Q: The target is a bacterial zinc finger Ogr/Delta-type domain-containing protein: MDQKPTCPHCGTEMKKWRTPEYSTWTSNFQWVCFNDECPYYVRGWDWIWKEQGVKASYRHRLDPATGTTGPLPAWDKDAHKDQIIEE

The starting antibody Fv is: VH: EVQLVQSGAEVKKPGSSVKVSCKASGYTFTGYFMHWVRQAPGQGLEWIGEIYIRDDFTKYNQKFKDRATLTVDKSTSTAYMELSSLRSEDTAVYYCARRRPGKDLGGLDVWGQGTLVTVSS VL: DIQMTQSPSSVSASVGDRVTITCKASQSVGNFFAWYQQKPGKSPKLLIYKASNLESGVPSRFSDSGSGTDFTLTISSLQPEDFATYFCQQNLGFESTFGGGTKVEIK

Predicted complex (target, then binder):
């Protein structure tokens, strides 16, 4: 696994996001795409509103322990950014 | 200079497969997306799919999902598109084209010269 | 799936004419939008990306206006080398899609 993976939707370097203490993930962090102009994030607002009637989107997430990917729900552009682990 | 050079024209029988190559030069291959687009004679452009080269992460037009496979060989800076179960309506010019990464939301800025694939009995 | 409806399908024009080509998306594509030019027997060439940015080396007579769902390519004064087919593209959706094309022909 590369030390700094990039988002497959926009190609931007992902950031380490500290997982909540009560999470079910085995790793203490996830890789997350925090690019506000990422098409996955941008298109998610309309998609989730249409499908669920909720004002939210998703960010792309990569689990460093398993290599699996999935969404991280985001209720605004600043959601989760206080849990970024900076190098 | 930046170039995408594709393999030569192919004549195929219905039911067979074709694998078109696209060799990149003049830039860092793994930093970009590679798209594949086809154009039937006298017709418009049809998107087949894309691959994010660094991760081998693919997305496909649902029309082609079961028949198209996009791969890369990073050691030779070459992208491949394989289309199986060929039919006469697959006769087209097949293009590779790169897309810039990052926040620029760039279009397909460099195109290969095209590969004519003719499917006939 | 986002449909791109491009009009007109063809236009006859003379050198020096102002030409406009429109493209309408079935839902908003933001600025995930590009225009291409294709001459017979040649690969497409990127003209405009991110809805309004002119690609390097493209003459300033080409411009785009619009956003979201409605986009217009304008050639302010048609030159002999501009007779070609033009395509729009969106790249916001899960699948990218092209418009049907507009052939600009000599009158």
């Amino acid at each position: 696994m590369d030390q700094k993976p990039t988002c497959p939707h926009c190609g931007t370097e992902m950031k380490k996001w500290r997982t909540p203490e009560y999470s079910t993930w085995t790793s203490n962090f996830q890789w997350v795409c925090f690019n506000d102009e990422c098409p996955y994030y941008v298109r998610g607002w309309d998609w989730i509103w249409k499908e669920q009637g909720v004002k939210a989107s998703y960010r792309h997430r990569l689990d460093p322990a398993t290599g699996t990917t999935g969404p991280l729900p985001a209720w605004d552009k600043d959601a989760h950014k206080d849990q970024i682990i900076e190098e | 200079e930046v170039q995408l050079v594709q393999s030569g024209a192919e004549v195929k029988k219905p039911g067979s497969s074709v694998k078109v190559s696209c060799k990149a030069s003049g830039y860092t291959f793994t930093g970009y997306f590679m798209h594949w687009v086809r154009q039937a004679p006298g017709q418009g452009l049809e998107w087949i799919g894309e691959i994010y080269i660094r991760d081998d992460f693919t997305k496909y037009n649902q029309k082609f999902k079961d028949r198209a496979t996009l791969t890369v060989d990073k050691s030779t800076s070459t992208a491949y598109m394989e289309l199986s179960s060929l039919r006469s309506e697959d006769t087209a010019v097949y293009y590779c084209a790169r897309r810039r990464p990052g926040k620029d939301l760039g279009g397909l800025d460099v195109w290969g010269q095209g590969t004519l694939v003719t499917v006939s009995s | 799936d986002i449909q791109m409806t491009q009009s007109p399908s063809s236009v006859s024009a003379s050198v020096g004419d102002r030409v406009t080509i429109t493209c309408k998306a079935s839902q908003s594509v933001g600025n995930f939008f590009a225009w291409y030019q294709q001459k017979p027997g040649k690969s497409p060439k990127l003209l405009i990306y991110k809805a309004s940015n002119l690609e390097s080396g493209v003459p300033s007579r080409f411009s785009d206006s619009g956003s979201g769902t409605d986009f217009t390519l304008t050639i302010s004064s048609l030159q002999p080398e501009d007779f070609a087919t033009y395509f729009c593209q969106q790249n916001l959706g899960f699948e990218s899609t092209f418009g049907g094309g507009t052939k600009v022909e000599i009158k």

A: All structures and binding changes here are computed predictions, not measurements.

Q: Numbering each chain sequentially, the first mutant is heavy R54K, T58I and L105G. R54 hydrogen-bonds to the target's K4 backbone, L105 grazes target E37, and T58 has no stable contact. What happens?

A: It ranks lower than the start, which remains the baseline. No reliable pose emerges, but lysine may not reproduce arginine's hydrogen bond.

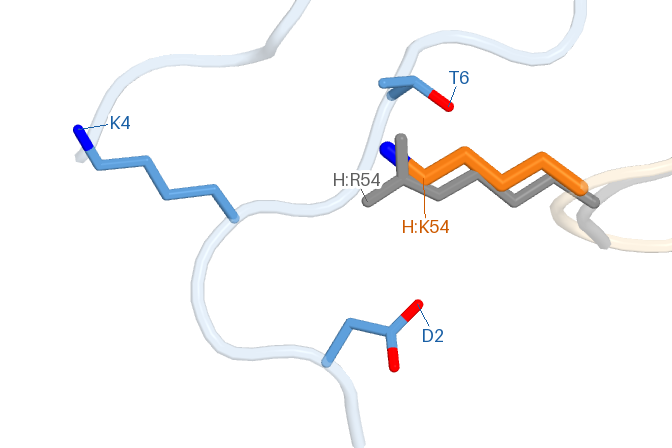
Heavy R54K is overlaid on the baseline pose near target D2, K4 and T6, with the old side chain gray, the new orange and the target blue. Here and below, any dashes link polar atoms that lie close in one sampled model; the text goes by what most predictions agree on, which may be fewer bonds.

Q: What about heavy D55T, F57Y and K103F? F57 rests against target P8 and H9, while the others only brush the target.

A: The calculation strongly disfavors it. Its placement is uncertain; an added hydroxyl might suit the packing against P8 poorly.

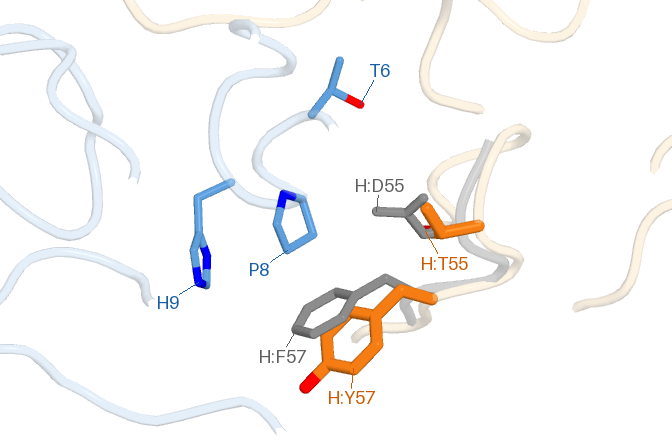
Heavy F57Y and D55T are overlaid near target T6, P8 and H9.

Q: And heavy P101K and G102S with light L92M? P101 touches target G11, G102 shares a backbone hydrogen bond with target C10, and L92 covers target P39, V42 and R43.

A: It ranks far lower, with no dependable pose. Replacing rigid proline and flexible glycine could reshape heavy CDR3, the loop meeting C10.

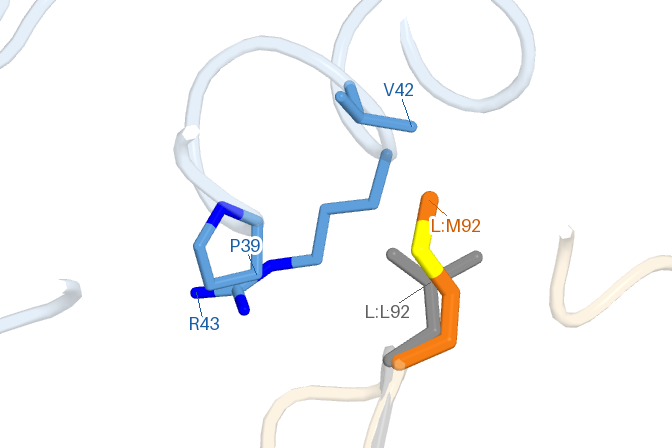
Light L92M is overlaid near target P39, V42 and R43.

Q: How do heavy Y52F, R54K and G102S fare? Y52 hydrogen-bonds to target T6 and lies against P8 and G11; the others bond to the target's backbone.

A: They are predicted to diminish binding greatly. New contacts are unclear, but phenylalanine lacks tyrosine's hydroxyl, and three hydrogen bonds may be at risk together.

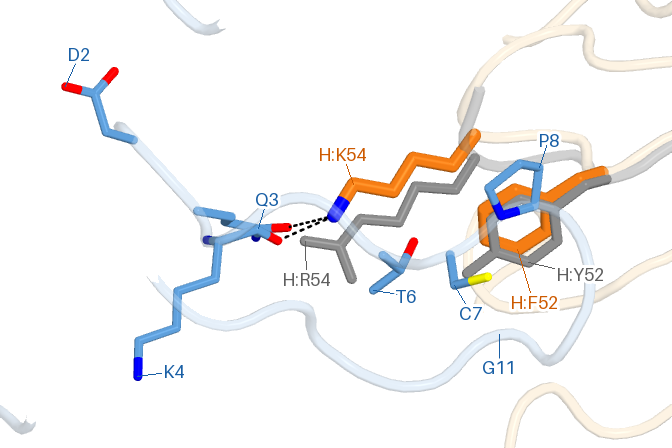
Heavy Y52F and R54K appear with target residues including K4, T6 and P8.

Q: What of heavy D55G and F57T with light F32P? D55 skims target T6 and P8, F57 covers P8 and H9, and F32 meets P39 and V42.

A: This mutant ranks much lower and cannot be placed reliably. Losing two aromatic rings probably weakens packing on both the target's loop and its helix.

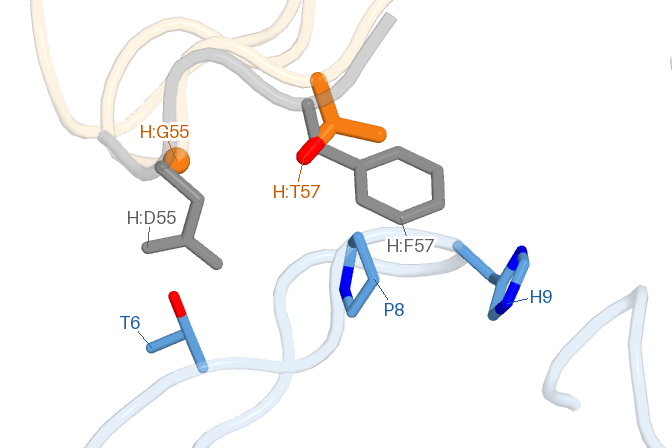
Heavy F57T and D55G appear with target T6, P8 and H9.

Q: And heavy Y52F, F57I and P101V with light G93T? The heavy residues line the target's T6–G11 loop, and G93 grazes target R43.

A: They are heavily disfavored, leaving the pose unresolved. The heavy replacements are all hydrophobic, so shape and hydrogen bonding may matter more than greasiness.

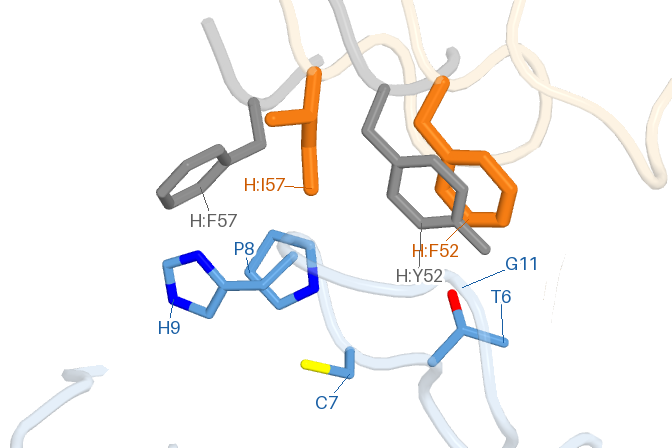
Heavy Y52F and F57I appear with target T6, P8, H9 and G11.

Q: What about heavy Y52E, R54E and G102S with light L92M? These positions hydrogen-bond to target T6, K4, C10 and R43, respectively.

A: Predicted binding falls sharply. No clear pose results, though glutamate seems a poor substitute for a ring lying against proline and glycine.

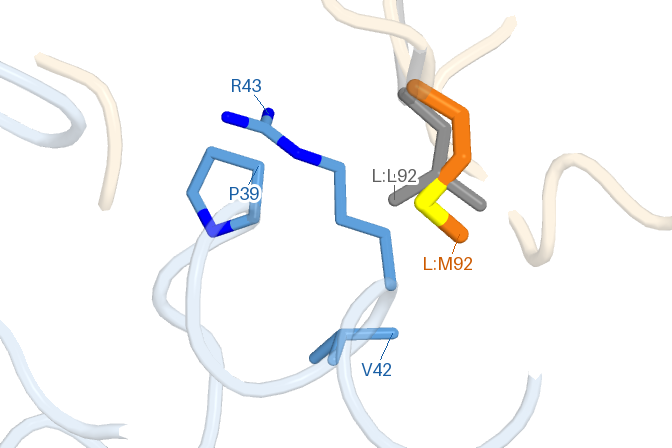
Light L92M is superimposed beside target P39, V42 and R43.

Q: Next come heavy Y52R, D55P and K103R with light F94I. Only Y52, on target T6, P8 and G11, makes substantial contact.

A: The mutant ranks far below the baseline, with uncertain contacts. Arginine may fit the tyrosine's site badly, and proline could distort heavy CDR2.

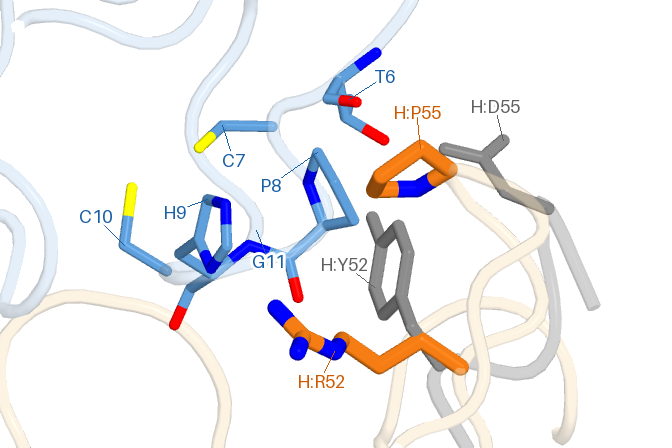
Heavy Y52R and D55P are overlaid beside target T6 through G11.

Q: And heavy Y52V, R99Y and G102E? Y52 and G102 bond to target T6 and C10, while R99 just reaches H9.

A: The calculation disfavors them strongly and finds no convincing pose. Valine is probably too short to replace tyrosine, and glutamate may crowd the approach to C10.

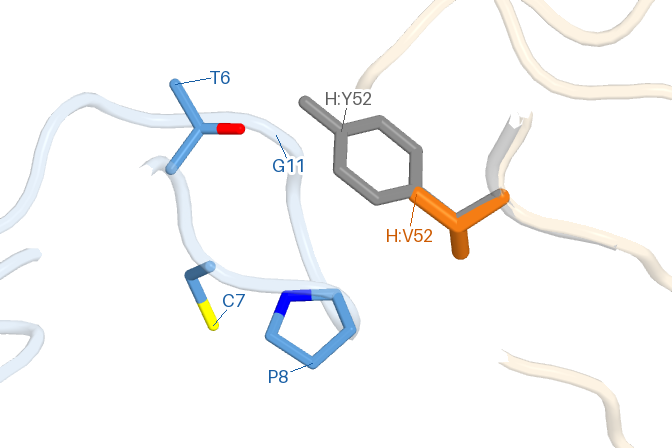
Heavy Y52V is overlaid near target T6, C7, P8 and G11.

Q: What of heavy G31D with light G30Y, N91Q and F94Q? Neither glycine has a stable contact; N91 brushes target P39, and F94 brushes R43.

A: It ranks higher and becomes the baseline. Light Y30 now lies against target V42, and heavy R99 gains a hydrogen bond to the H9 backbone. Both glutamines remain marginal, and heavy D31 has no steady partner. Covering hydrophobic V42 plausibly helps, though no mutation is tested alone.

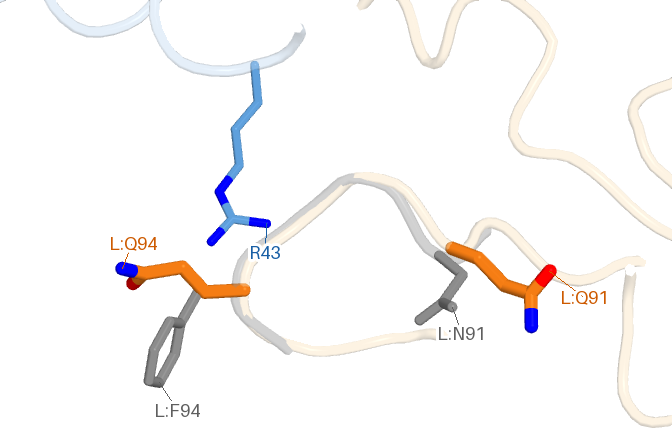
Light F94Q and N91Q appear with target R43.

Q: From there, what about heavy R54K, D56G and L105V? R54 now only skims target Q3 and T6, D56 has no lasting contact, and L105 sits against C10 and P39.

A: They are predicted to diminish binding severely. The pose is unreliable, but the shorter valine might not span C10 and P39.

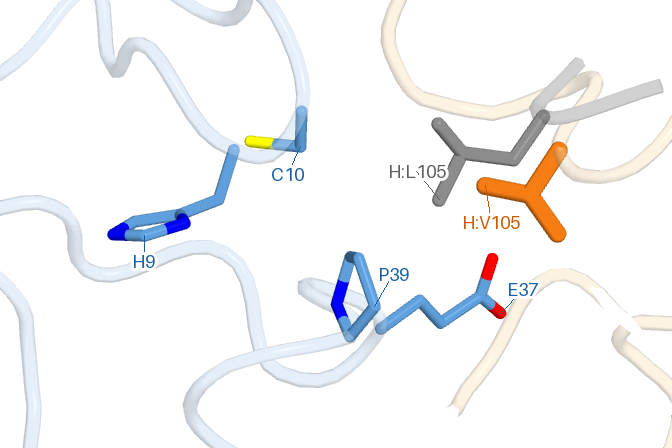
Heavy L105V is overlaid near target H9, C10, E37 and P39.

Q: And heavy D56G and D104I with light F33L? None of these positions consistently touches the target.

A: They are predicted to boost binding greatly, making this the baseline. The new residues make no steady contact either. Elsewhere, heavy R54 gains a hydrogen bond to target T6 and light Y30 gains one to D46, while heavy L105 loses its packing on C10. Direct contacts at the mutated sites don't explain the gain; removing two negative charges or resettling the loops might.

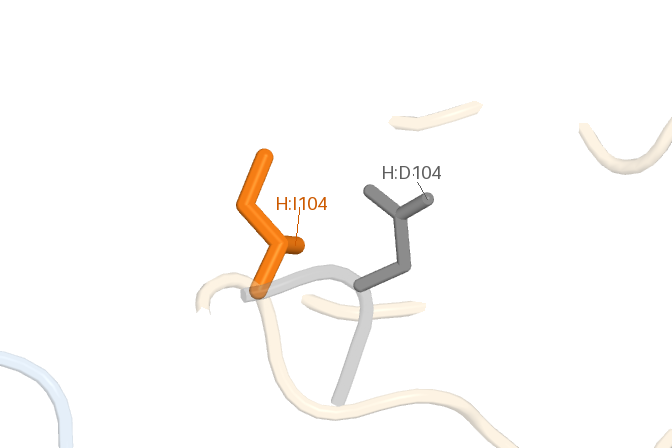
Heavy D104I appears with no target residue close enough to draw.

Q: How about heavy I53V and L105G with light Y30L and Q94F? L105 meets target P39, Y30 meets V42 and D46, Q94 grazes R43, and I53 has no stable contact.

A: This ranks far lower, without a trustworthy pose. Glycine likely gives up the P39 packing, and leucine's side chain cannot hydrogen-bond to D46.

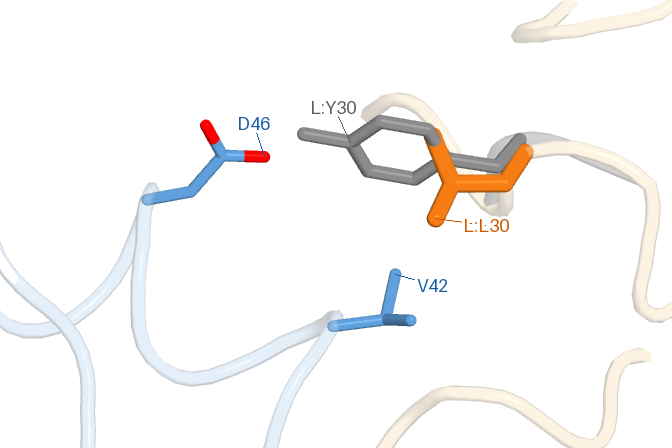
Light Y30L is overlaid near target V42 and D46.

Q: And heavy F33V, K59H and K103I with light N31R? F33 spans target P8 through G11, K59 hydrogen-bonds to H9, and the others touch little or nothing.

A: The calculation heavily disfavors them. The contacts are unresolved, but valine probably cannot cover four loop residues as the ring does.

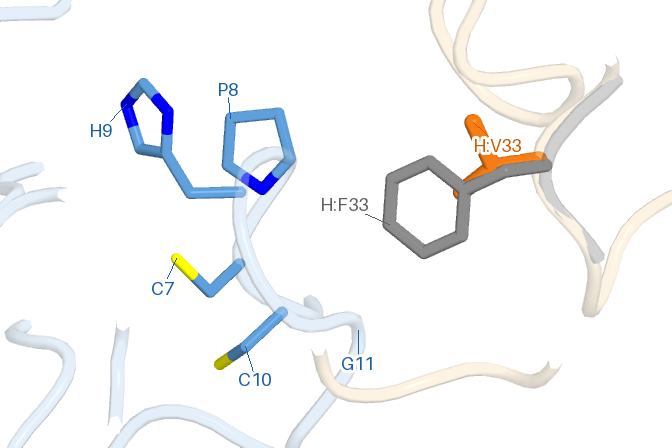
Heavy F33V is overlaid beside target C7 through G11.

Q: What about heavy Y52H, R54Y and R99T with light Y30V? Y52 and R54 hydrogen-bond to target T6, R99 to H9, and Y30 to D46.

A: Expected binding drops steeply, and no pose is dependable. Changing four hydrogen-bonding side chains together likely disrupts their fit to the target.

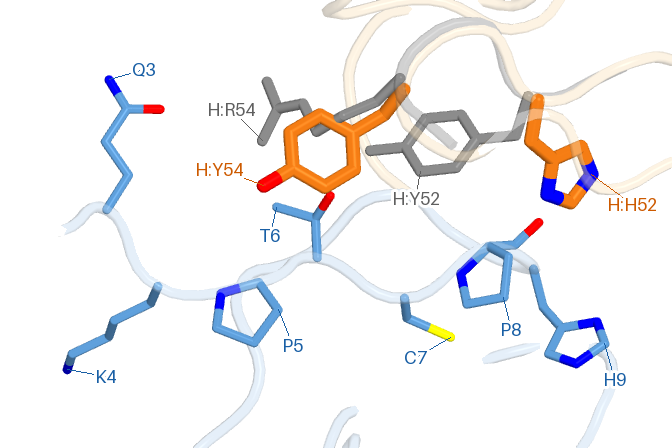
Heavy Y52H and R54Y are overlaid beside target Q3 through H9.

Q: And heavy F57M, G102N and L105I with light Y30F? F57 contacts target P8 and H9, G102 contacts C10, L105 meets P39, and Y30 meets V42 and D46.

A: It ranks much lower, with its placement in doubt. Phenylalanine lacks the hydroxyl for D46, though losing the heavy glycine could matter as much.

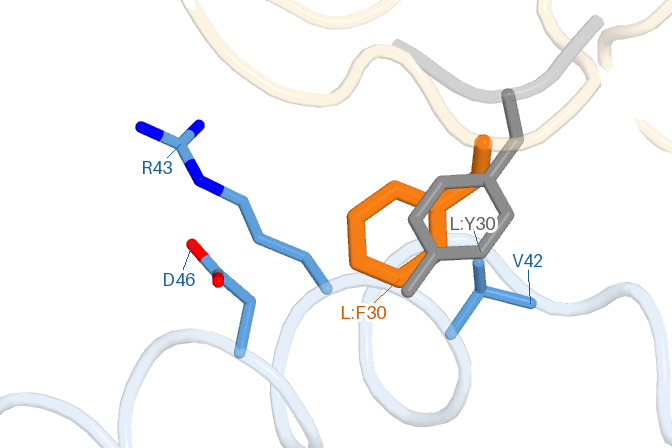
Light Y30F appears with target V42, R43 and D46.

Q: How do heavy R54K and L108M with light Y30G and Q94F fare? R54 bonds to target T6, Y30 engages V42 and D46, Q94 skims R43, and L108 has no steady partner.

A: They are strongly disfavored and yield no clear pose. Both light mutations restore starting residues, presumably surrendering the tyrosine's hold on the helix.

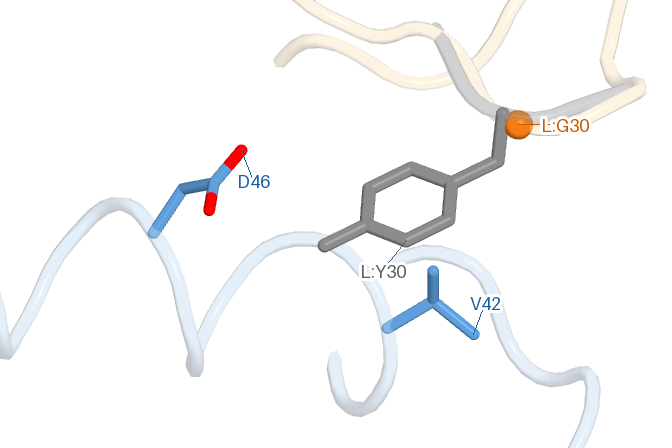
Light Y30G appears with target V42 and D46.

Q: And heavy Y52F and P101K with light L92M? Y52 bonds to target T6, both heavy residues touch G11, and L92 covers P39, V42 and R43.

A: This mutant ranks far lower, so the baseline stands. Its contacts are uncertain; the missing hydroxyl or a looser heavy CDR3 may contribute.

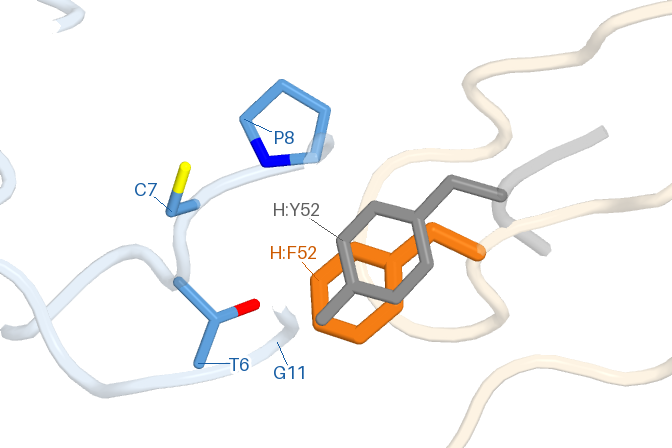
Heavy Y52F appears with target T6, C7, P8 and G11.

Q: Which design ranks highest overall?

A: The one carrying heavy G31D, D56G and D104I with light G30Y, F33L, N91Q and F94Q. It ranks far above the start, and its interface is confidently predicted: VH: EVQLVQSGAEVKKPGSSVKVSCKASGYTFTDYFMHWVRQAPGQGLEWIGEIYIRDGFTKYNQKFKDRATLTVDKSTSTAYMELSSLRSEDTAVYYCARRRPGKILGGLDVWGQGTLVTVSS VL: DIQMTQSPSSVSASVGDRVTITCKASQSVYNFLAWYQQKPGKSPKLLIYKASNLESGVPSRFSDSGSGTDFTLTISSLQPEDFATYFCQQQLGQESTFGGGTKVEIK

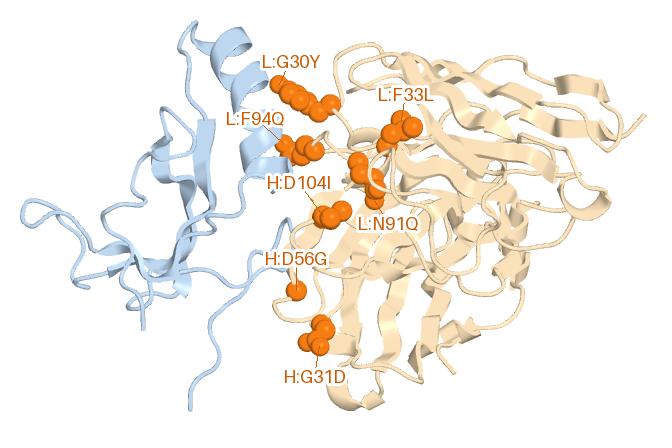
The whole complex shows the target in pale blue, the binder in pale orange and the side chains changed from the start as orange spheres.

Q: What does this target want from a binder?

A: On the target's T6–G11 loop, the predictions favor aromatic packing from heavy F33, Y52 and F57, and hydrogen-bonding side chains at heavy Y52, R54, K59 and R99. Compact heavy P101 and G102 fit against target G11 and C10.

On the target's helix, they favor hydrophobic cover from heavy L105 and light F32 and L92, plus light Y30, which reaches both V42 and D46. Positively charged light K50 pairs with nearby target E37.

They argue against shrinking the contacting rings, removing the tyrosine hydroxyls or replacing heavy P101 and G102, although every such mutation comes bundled with others. The favored mutants keep the established contact residues and vary positions that touch the target little or not at all.